Target, a bacterial DUF5615 domain-containing protein: MLPLLIDENLNHQILRGLRLRLPALDYIVAQNATLRGAADETVLEWAAEHGRILVTHDVNTVPRHAYDRVRADQPMPGVVLVPGNLGVGLAISELATLIECSTTAECVNQVFYLPI

Starting design, a 93-residue minibinder: QNYRMAVTESDGIVFISINSKEATEEVAKEILKEVKEILKDYVSEEKLKKVEEELKKALEEMIKKGRIRVNIYYEPDKPLVIHYLGGKVVKIN

The site on the target combines a helical face carrying P63, R64, Y67, D68, V70 and R71, the neighbouring strand residue L81, and the C-terminal stretch from N109 to I116, which includes the strand from Q110 to Y113. The binder meets it with five strands and a loop. All structures here are computed, and every verdict on binding comes from a prediction of interface quality, with nothing measured.

The first variant, F15Y, is predicted to be very harmful relative to the starting design, which remains the reference. In the binder's second strand, F15 lies against target P63, L81 and Y113. Tyrosine adds just a hydroxyl, yet the complex can no longer be modelled with confidence. A plausible reading is that this largely nonpolar patch has neither room nor a partner for a polar tip.

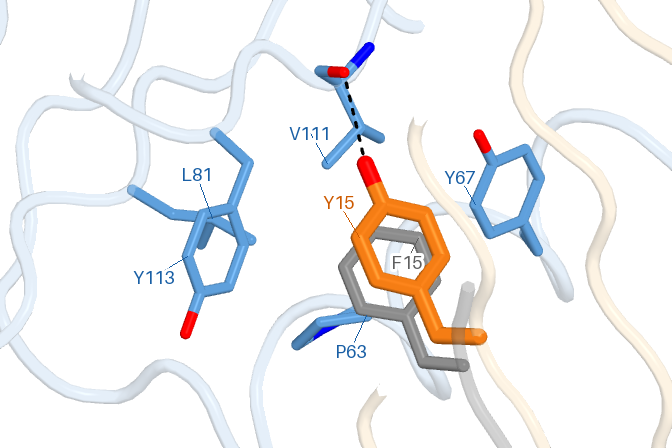
F15Y, with the old side chain in gray, the new one in orange, and target P63, Y67, L81, V111 and Y113 in blue. Throughout, dashed lines are the polar contacts of just the one model drawn; the text follows the consensus of the predictions, so the two can differ.

E75Y comes out far behind in the prediction. Binder loop residue E75 forms a salt bridge with target R71, although it also sits near the like charge of target D68. The variant has no reliable docked arrangement to inspect, but the result suggests that the attraction to the arginine is worth more than relief from the aspartate, or that the ring fits poorly.

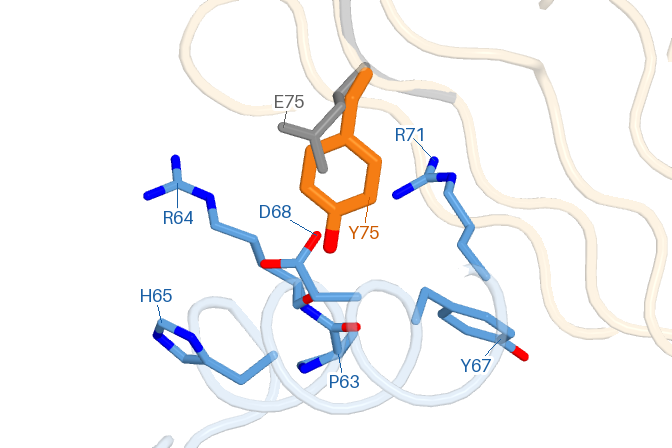
E75Y laid onto the earlier design's pose, near target P63, R64, Y67, D68 and R71.

R4M is predicted to be harmful. From the binder's first strand, R4 rests on target P115 and hydrogen-bonds to the backbone of I116. Methionine cannot donate that bond and only grazes P115, while binder K91 also loses its packing on target R71. Either loss could contribute in this background.

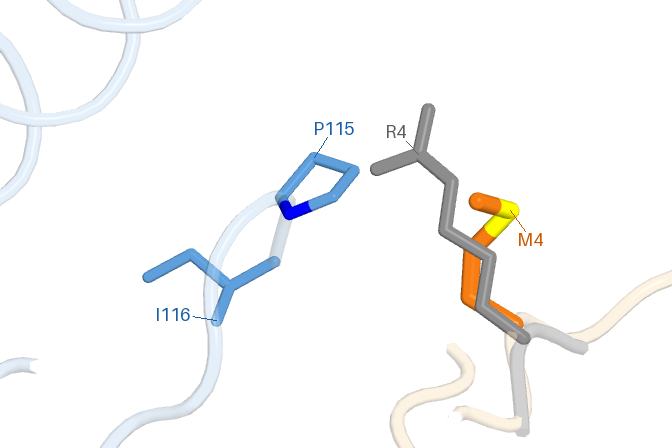
R4M beside target P115 and I116.

T8I comes out ahead in the prediction and becomes the reference. Threonine at this first-strand position only brushes target N60, whereas isoleucine packs against target V59 and Y113. It keeps the β-branched shape that suits a strand and replaces a hydroxyl with hydrocarbon, which probably extends the nonpolar contact area. Elsewhere, binder F15 reaches target V111 and binder Y73 and E75 gain contacts with target R64, while binder S17 leaves Y113 and binder H83 leaves Y67.

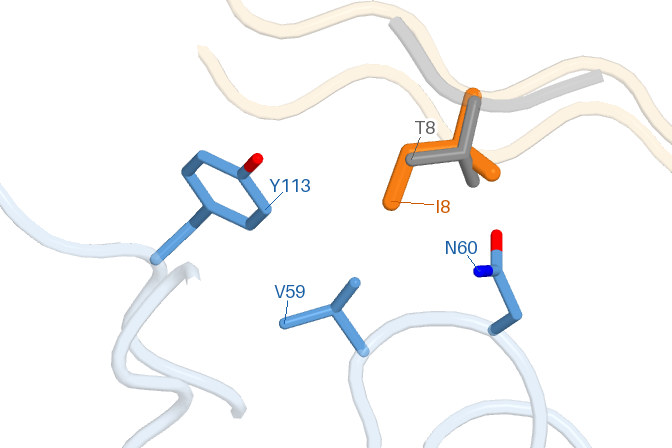
T8I with target V59, N60 and Y113.

For R4K/N71D the prediction is a large step backward. Binder R4 had been contacting target P115 and I116, and binder N71, in the third strand, had been hydrogen-bonding to target Y67 and the backbone of V111. No trustworthy complex emerges for the variant. Aspartate lacks the donor group of asparagine, and lysine offers fewer hydrogen-bonding options than arginine, but the two effects cannot be separated.

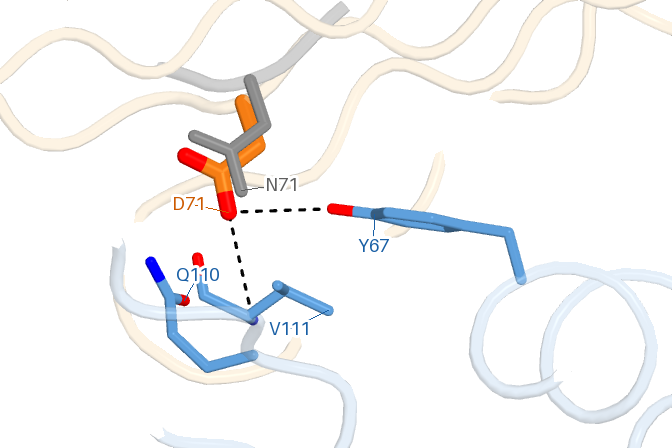
The N71D mutation with target Y67, Q110 and V111.

P79D/H83N is predicted to be helpful, and both mutations are carried into the new reference. Binder loop position 79 makes the same backbone hydrogen bond to target R71 with either residue. In the fourth strand, H83 had packed on target N109 and Q110 and bonded to the N109 backbone. The smaller N83 instead hydrogen-bonds to target Y67 and Q110 and packs on Y67. The binder's fifth strand also engages further, with the K88 backbone bonding to target Q110, V89 meeting N109 and K91 bonding to the V70 backbone, although binder F15 loses V111.

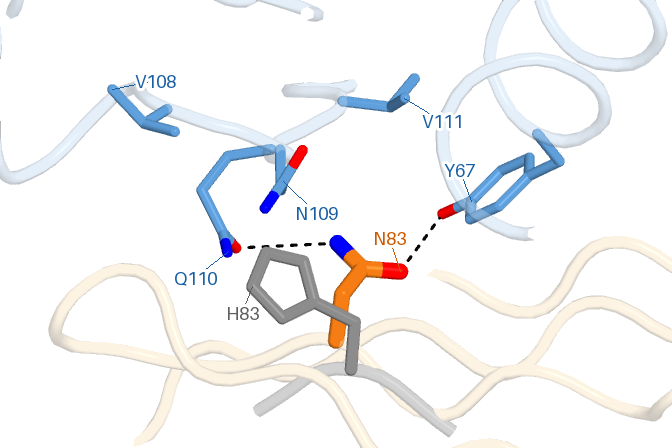
The H83N mutation among target Y67, V108, N109, Q110 and V111.

Reverting with D79P is predicted to be harmless, with no gain either, so the reference keeps D79. The backbone hydrogen bond to target R71 persists. This variant carries H83N without P79D, which points to position 83 as the source of the preceding gain.

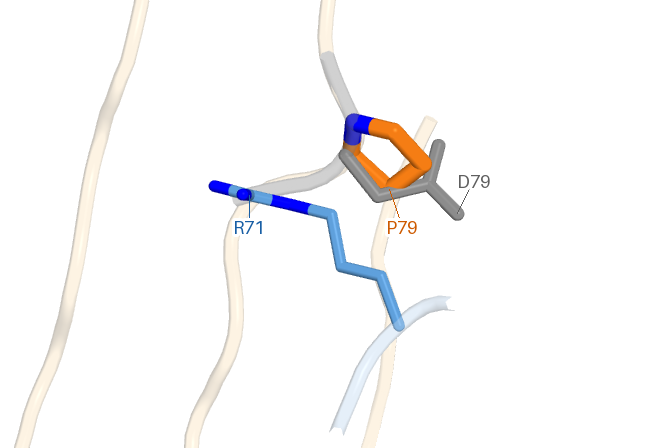
D79P next to target R71.

F15L comes out level with the reference and is not adopted. Here binder F15 touches target Y67, L81 and Y113. Leucine retains only Y67, and binder I8 slips off target V59. The contacts do not explain why these losses cost so little, but an aromatic ring is evidently dispensable in the prediction when the replacement is a nonpolar leucine.

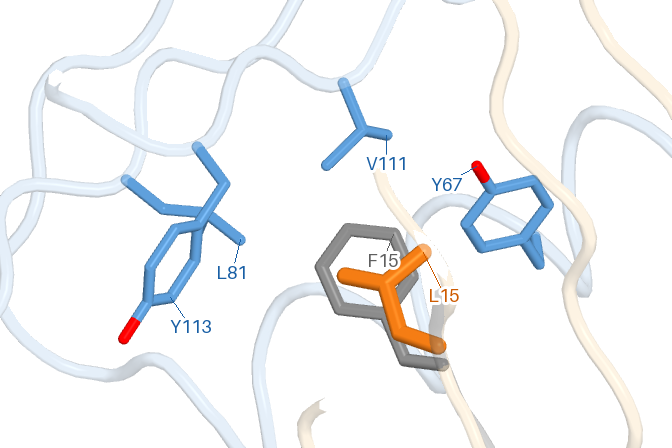
F15L with target Y67, L81, V111 and Y113.

F15I/S17E is predicted to be very harmful. Of the phenylalanine's partners, isoleucine keeps only target Y113. Its second-strand neighbour E17 packs on Y113, as serine did, and adds a hydrogen bond to that residue's backbone. The binder's first strand loses packing, with R4 leaving target P115, A6 leaving Y113 and I8 leaving V59, and new bonds to the target N109 backbone do not compensate. Branching at 15 or a larger, charged residue at 17 might be responsible.

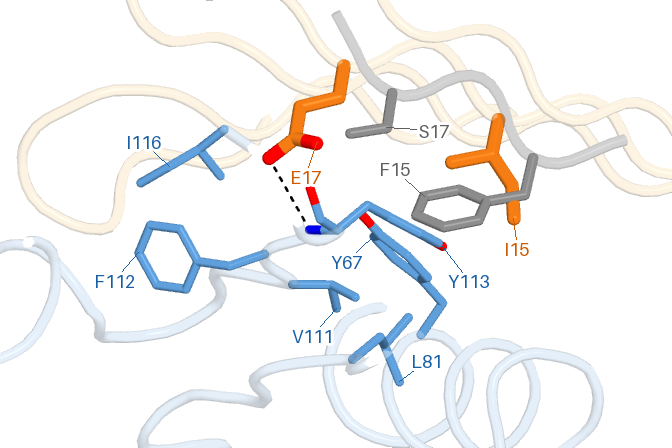
F15I/S17E with target Y67, L81, V111, F112, Y113 and I116.

D79E makes no appreciable difference to the prediction, and D79 stays. Glutamate preserves the backbone bond to target R71, as proline and aspartate do. A contact made through the main chain would account for this tolerance.

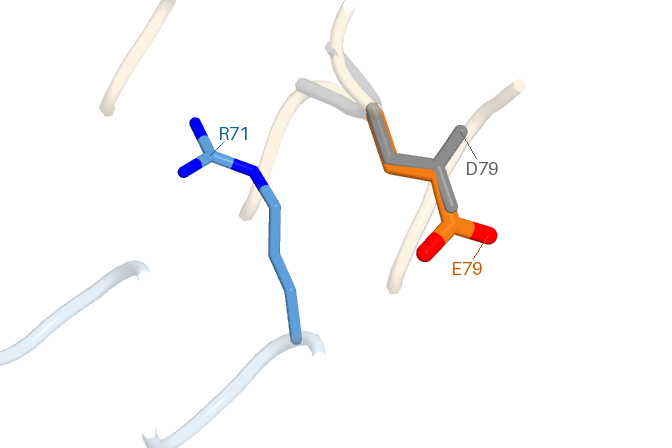
D79E next to target R71.

N71W falls far behind in the prediction. The binder's asparagine links target Y67 to the V111 backbone through hydrogen bonds. Tryptophan gives up both and packs on target F112, while binder R69 loses its own contact with that ring. The likely lesson is that a compact polar link between the target's helix and strand is worth more than added aromatic surface.

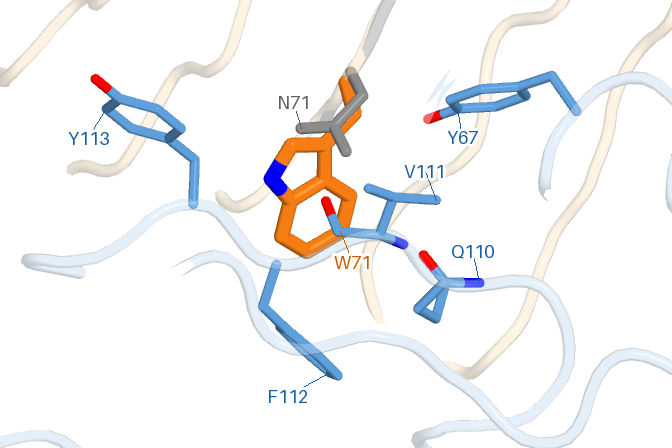
N71W with target Y67, Q110, V111, F112 and Y113.

R4E/D79Y is predicted to do considerable harm. Binder E4 has no consistent contact with the target, where arginine had held P115 and the I116 backbone. Binder Y79 packs on target R71 in place of the backbone hydrogen bond. Nearby, binder E75 loses its salt bridge to R71, and binder Y73 loses its packing on target P63 and its bond to the R64 backbone. Both ends of the interface are disturbed, so neither mutation can be singled out.

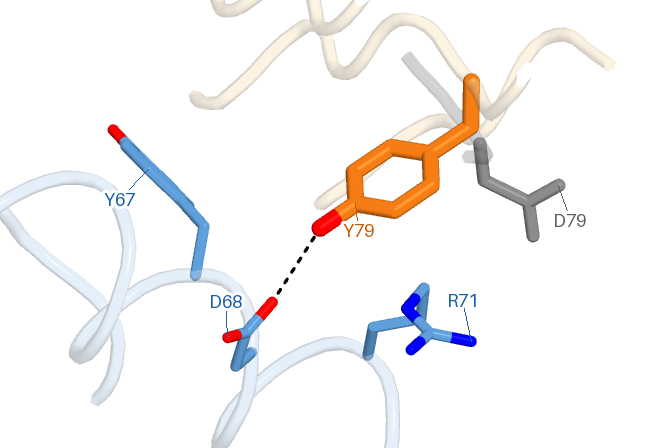
The D79Y mutation with target Y67, D68 and R71.

With N83D the design comes out ahead in the prediction, making this the reference. Binder D83 keeps the hydrogen bond and packing with target Y67, trades the bond to Q110 for packing, and gains a hydrogen bond to the V111 backbone. A short carboxylate is a strong acceptor, and may suit a spot that offers a tyrosine hydroxyl and a backbone amide. The gain comes even though binder R4 loses its bond to target I116 and binder I8 leaves Y113, while binder F15 shifts from Y67 to P63.

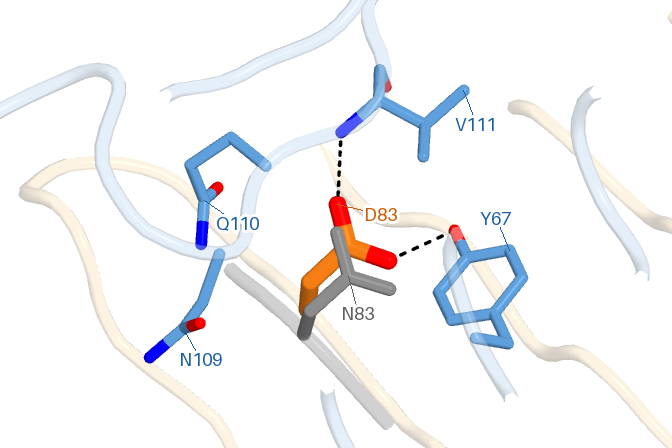
N83D with target Y67, N109, Q110 and V111.

V81I is predicted to be harmless but no improvement, and the reference is unchanged. Both residues pack on target Y67 and R71 from the binder's fourth strand, so the extra carbon finds no new partner. Added contacts elsewhere, including a salt bridge from binder E75 to target R64, bring no net benefit.

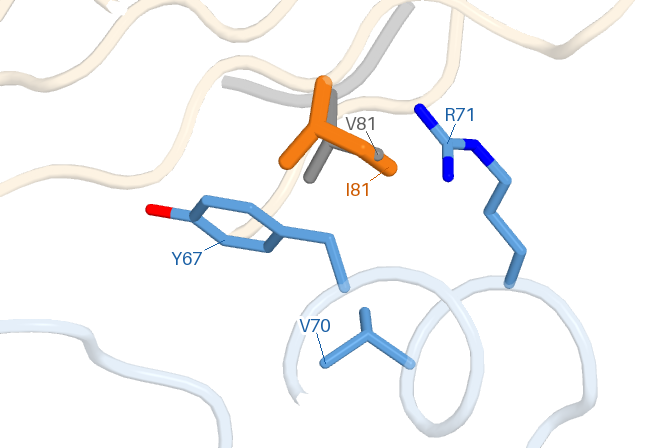
V81I with target Y67, V70 and R71.

Y73W comes out about even in the prediction, so the tyrosine stays. At this third-strand position of the binder, either ring covers target P63, R64 and Y67. Tryptophan loses the hydrogen bond to the R64 backbone, while binder I13 and E75 pick up contacts with R64. Broad aromatic packing on the helix appears to matter more than that particular bond.

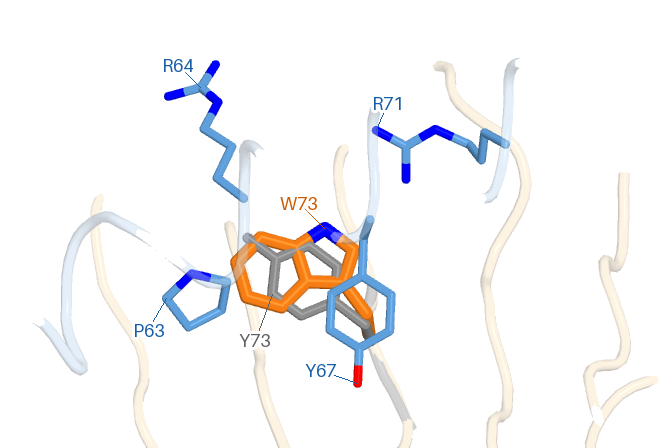
Y73W against target P63, R64, Y67 and R71.

The prediction for Y84D is that it is very harmful. Binder Y84, in the fourth strand, hydrogen-bonds to target Q110 through its backbone, whereas D84 makes only glancing contact. Binder K88 also loses its backbone bond to Q110, and binder V89 leaves target N109. Aspartate is a poor strand former and here adds a charge beside D83, so it may unsettle the strands that present these groups. A backbone contact does not guarantee that the side chain is free to vary.

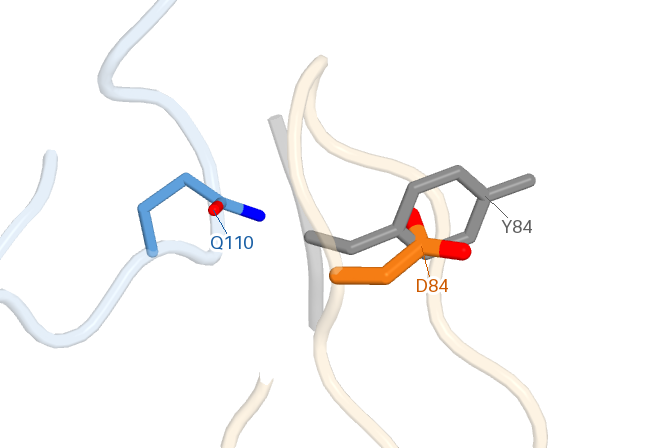
Y84D next to target Q110.

R69W/N71Y ends up far behind in the prediction. In the binder's third strand, R69 had hydrogen-bonded to target Q110 and packed on F112. W69 now packs on target L98, F112 and I116, and binder Y71 on V111 and F112. The hydrogen bonds to target Q110, Y67 and V111 from these positions are gone, as are those from binder Y73 to R64 and binder K88 to Q110. This resembles N71W, with polar links exchanged for packing, although the share due to R69W is unknown.

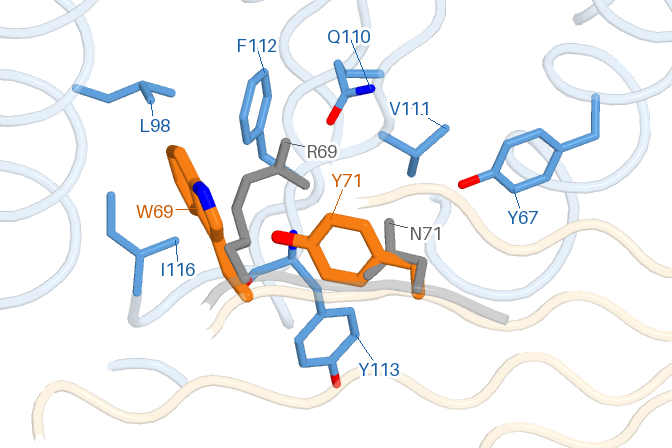
R69W/N71Y with target Y67, L98, Q110, V111, F112, Y113 and I116.

R4S is predicted to be harmless, without coming out ahead, and R4 is retained. In this reference the binder's arginine packs on target P115 and bonds to its backbone, while serine scarcely reaches it. Binder E75 gains a salt bridge with target R64. The contacts do not settle why serine is tolerated when methionine was not, but the reference has changed since then, so the value of R4 may depend on the rest of the interface.

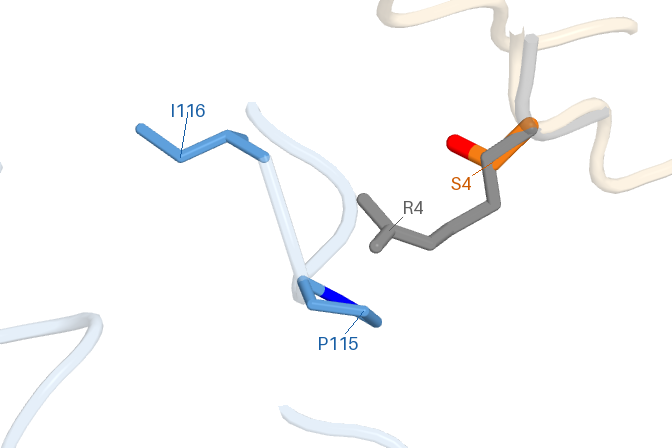
R4S beside target P115 and I116.

The best design overall is T8I/P79D/H83D relative to the start. It comes out far ahead of the starting design in the prediction, and its interface is modelled with confidence.

Final sequence: QNYRMAVIESDGIVFISINSKEATEEVAKEILKEVKEILKDYVSEEKLKKVEEELKKALEEMIKKGRIRVNIYYEPDKDLVIDYLGGKVVKIN

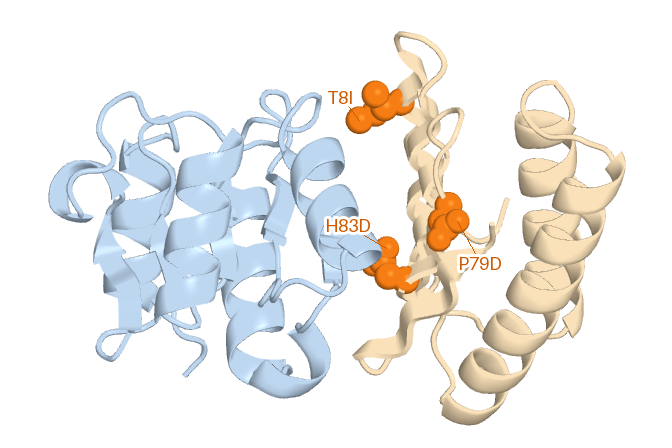
The final complex, with the target in pale blue, the binder in pale orange, and side chains that differ from the start as orange spheres.

For this target, the predictions favor a compact polar centre with nonpolar packing around it. Asparagine at binder position 71 and aspartate at 83 both connect target Y67 to the V111 backbone. At 83, aspartate is preferred to asparagine, and asparagine to histidine. Around that centre, the predictions favor isoleucine at binder position 8 against target V59, phenylalanine or leucine at 15, tyrosine or tryptophan at 73 over the target helix, and valine or isoleucine at 81 against target Y67 and R71. They also favor keeping binder E75 paired with target R71, and keeping binder Y84, whose backbone joins that of K88 in holding target Q110.

Binder position 79 accepts proline, aspartate or glutamate, and position 4 accepts serine in the final background. The changes predicted to be worth avoiding are tyrosine at binder position 15 or 75, aspartate at 84, and a bulky aromatic at 71 that trades the central hydrogen bonds for extra packing.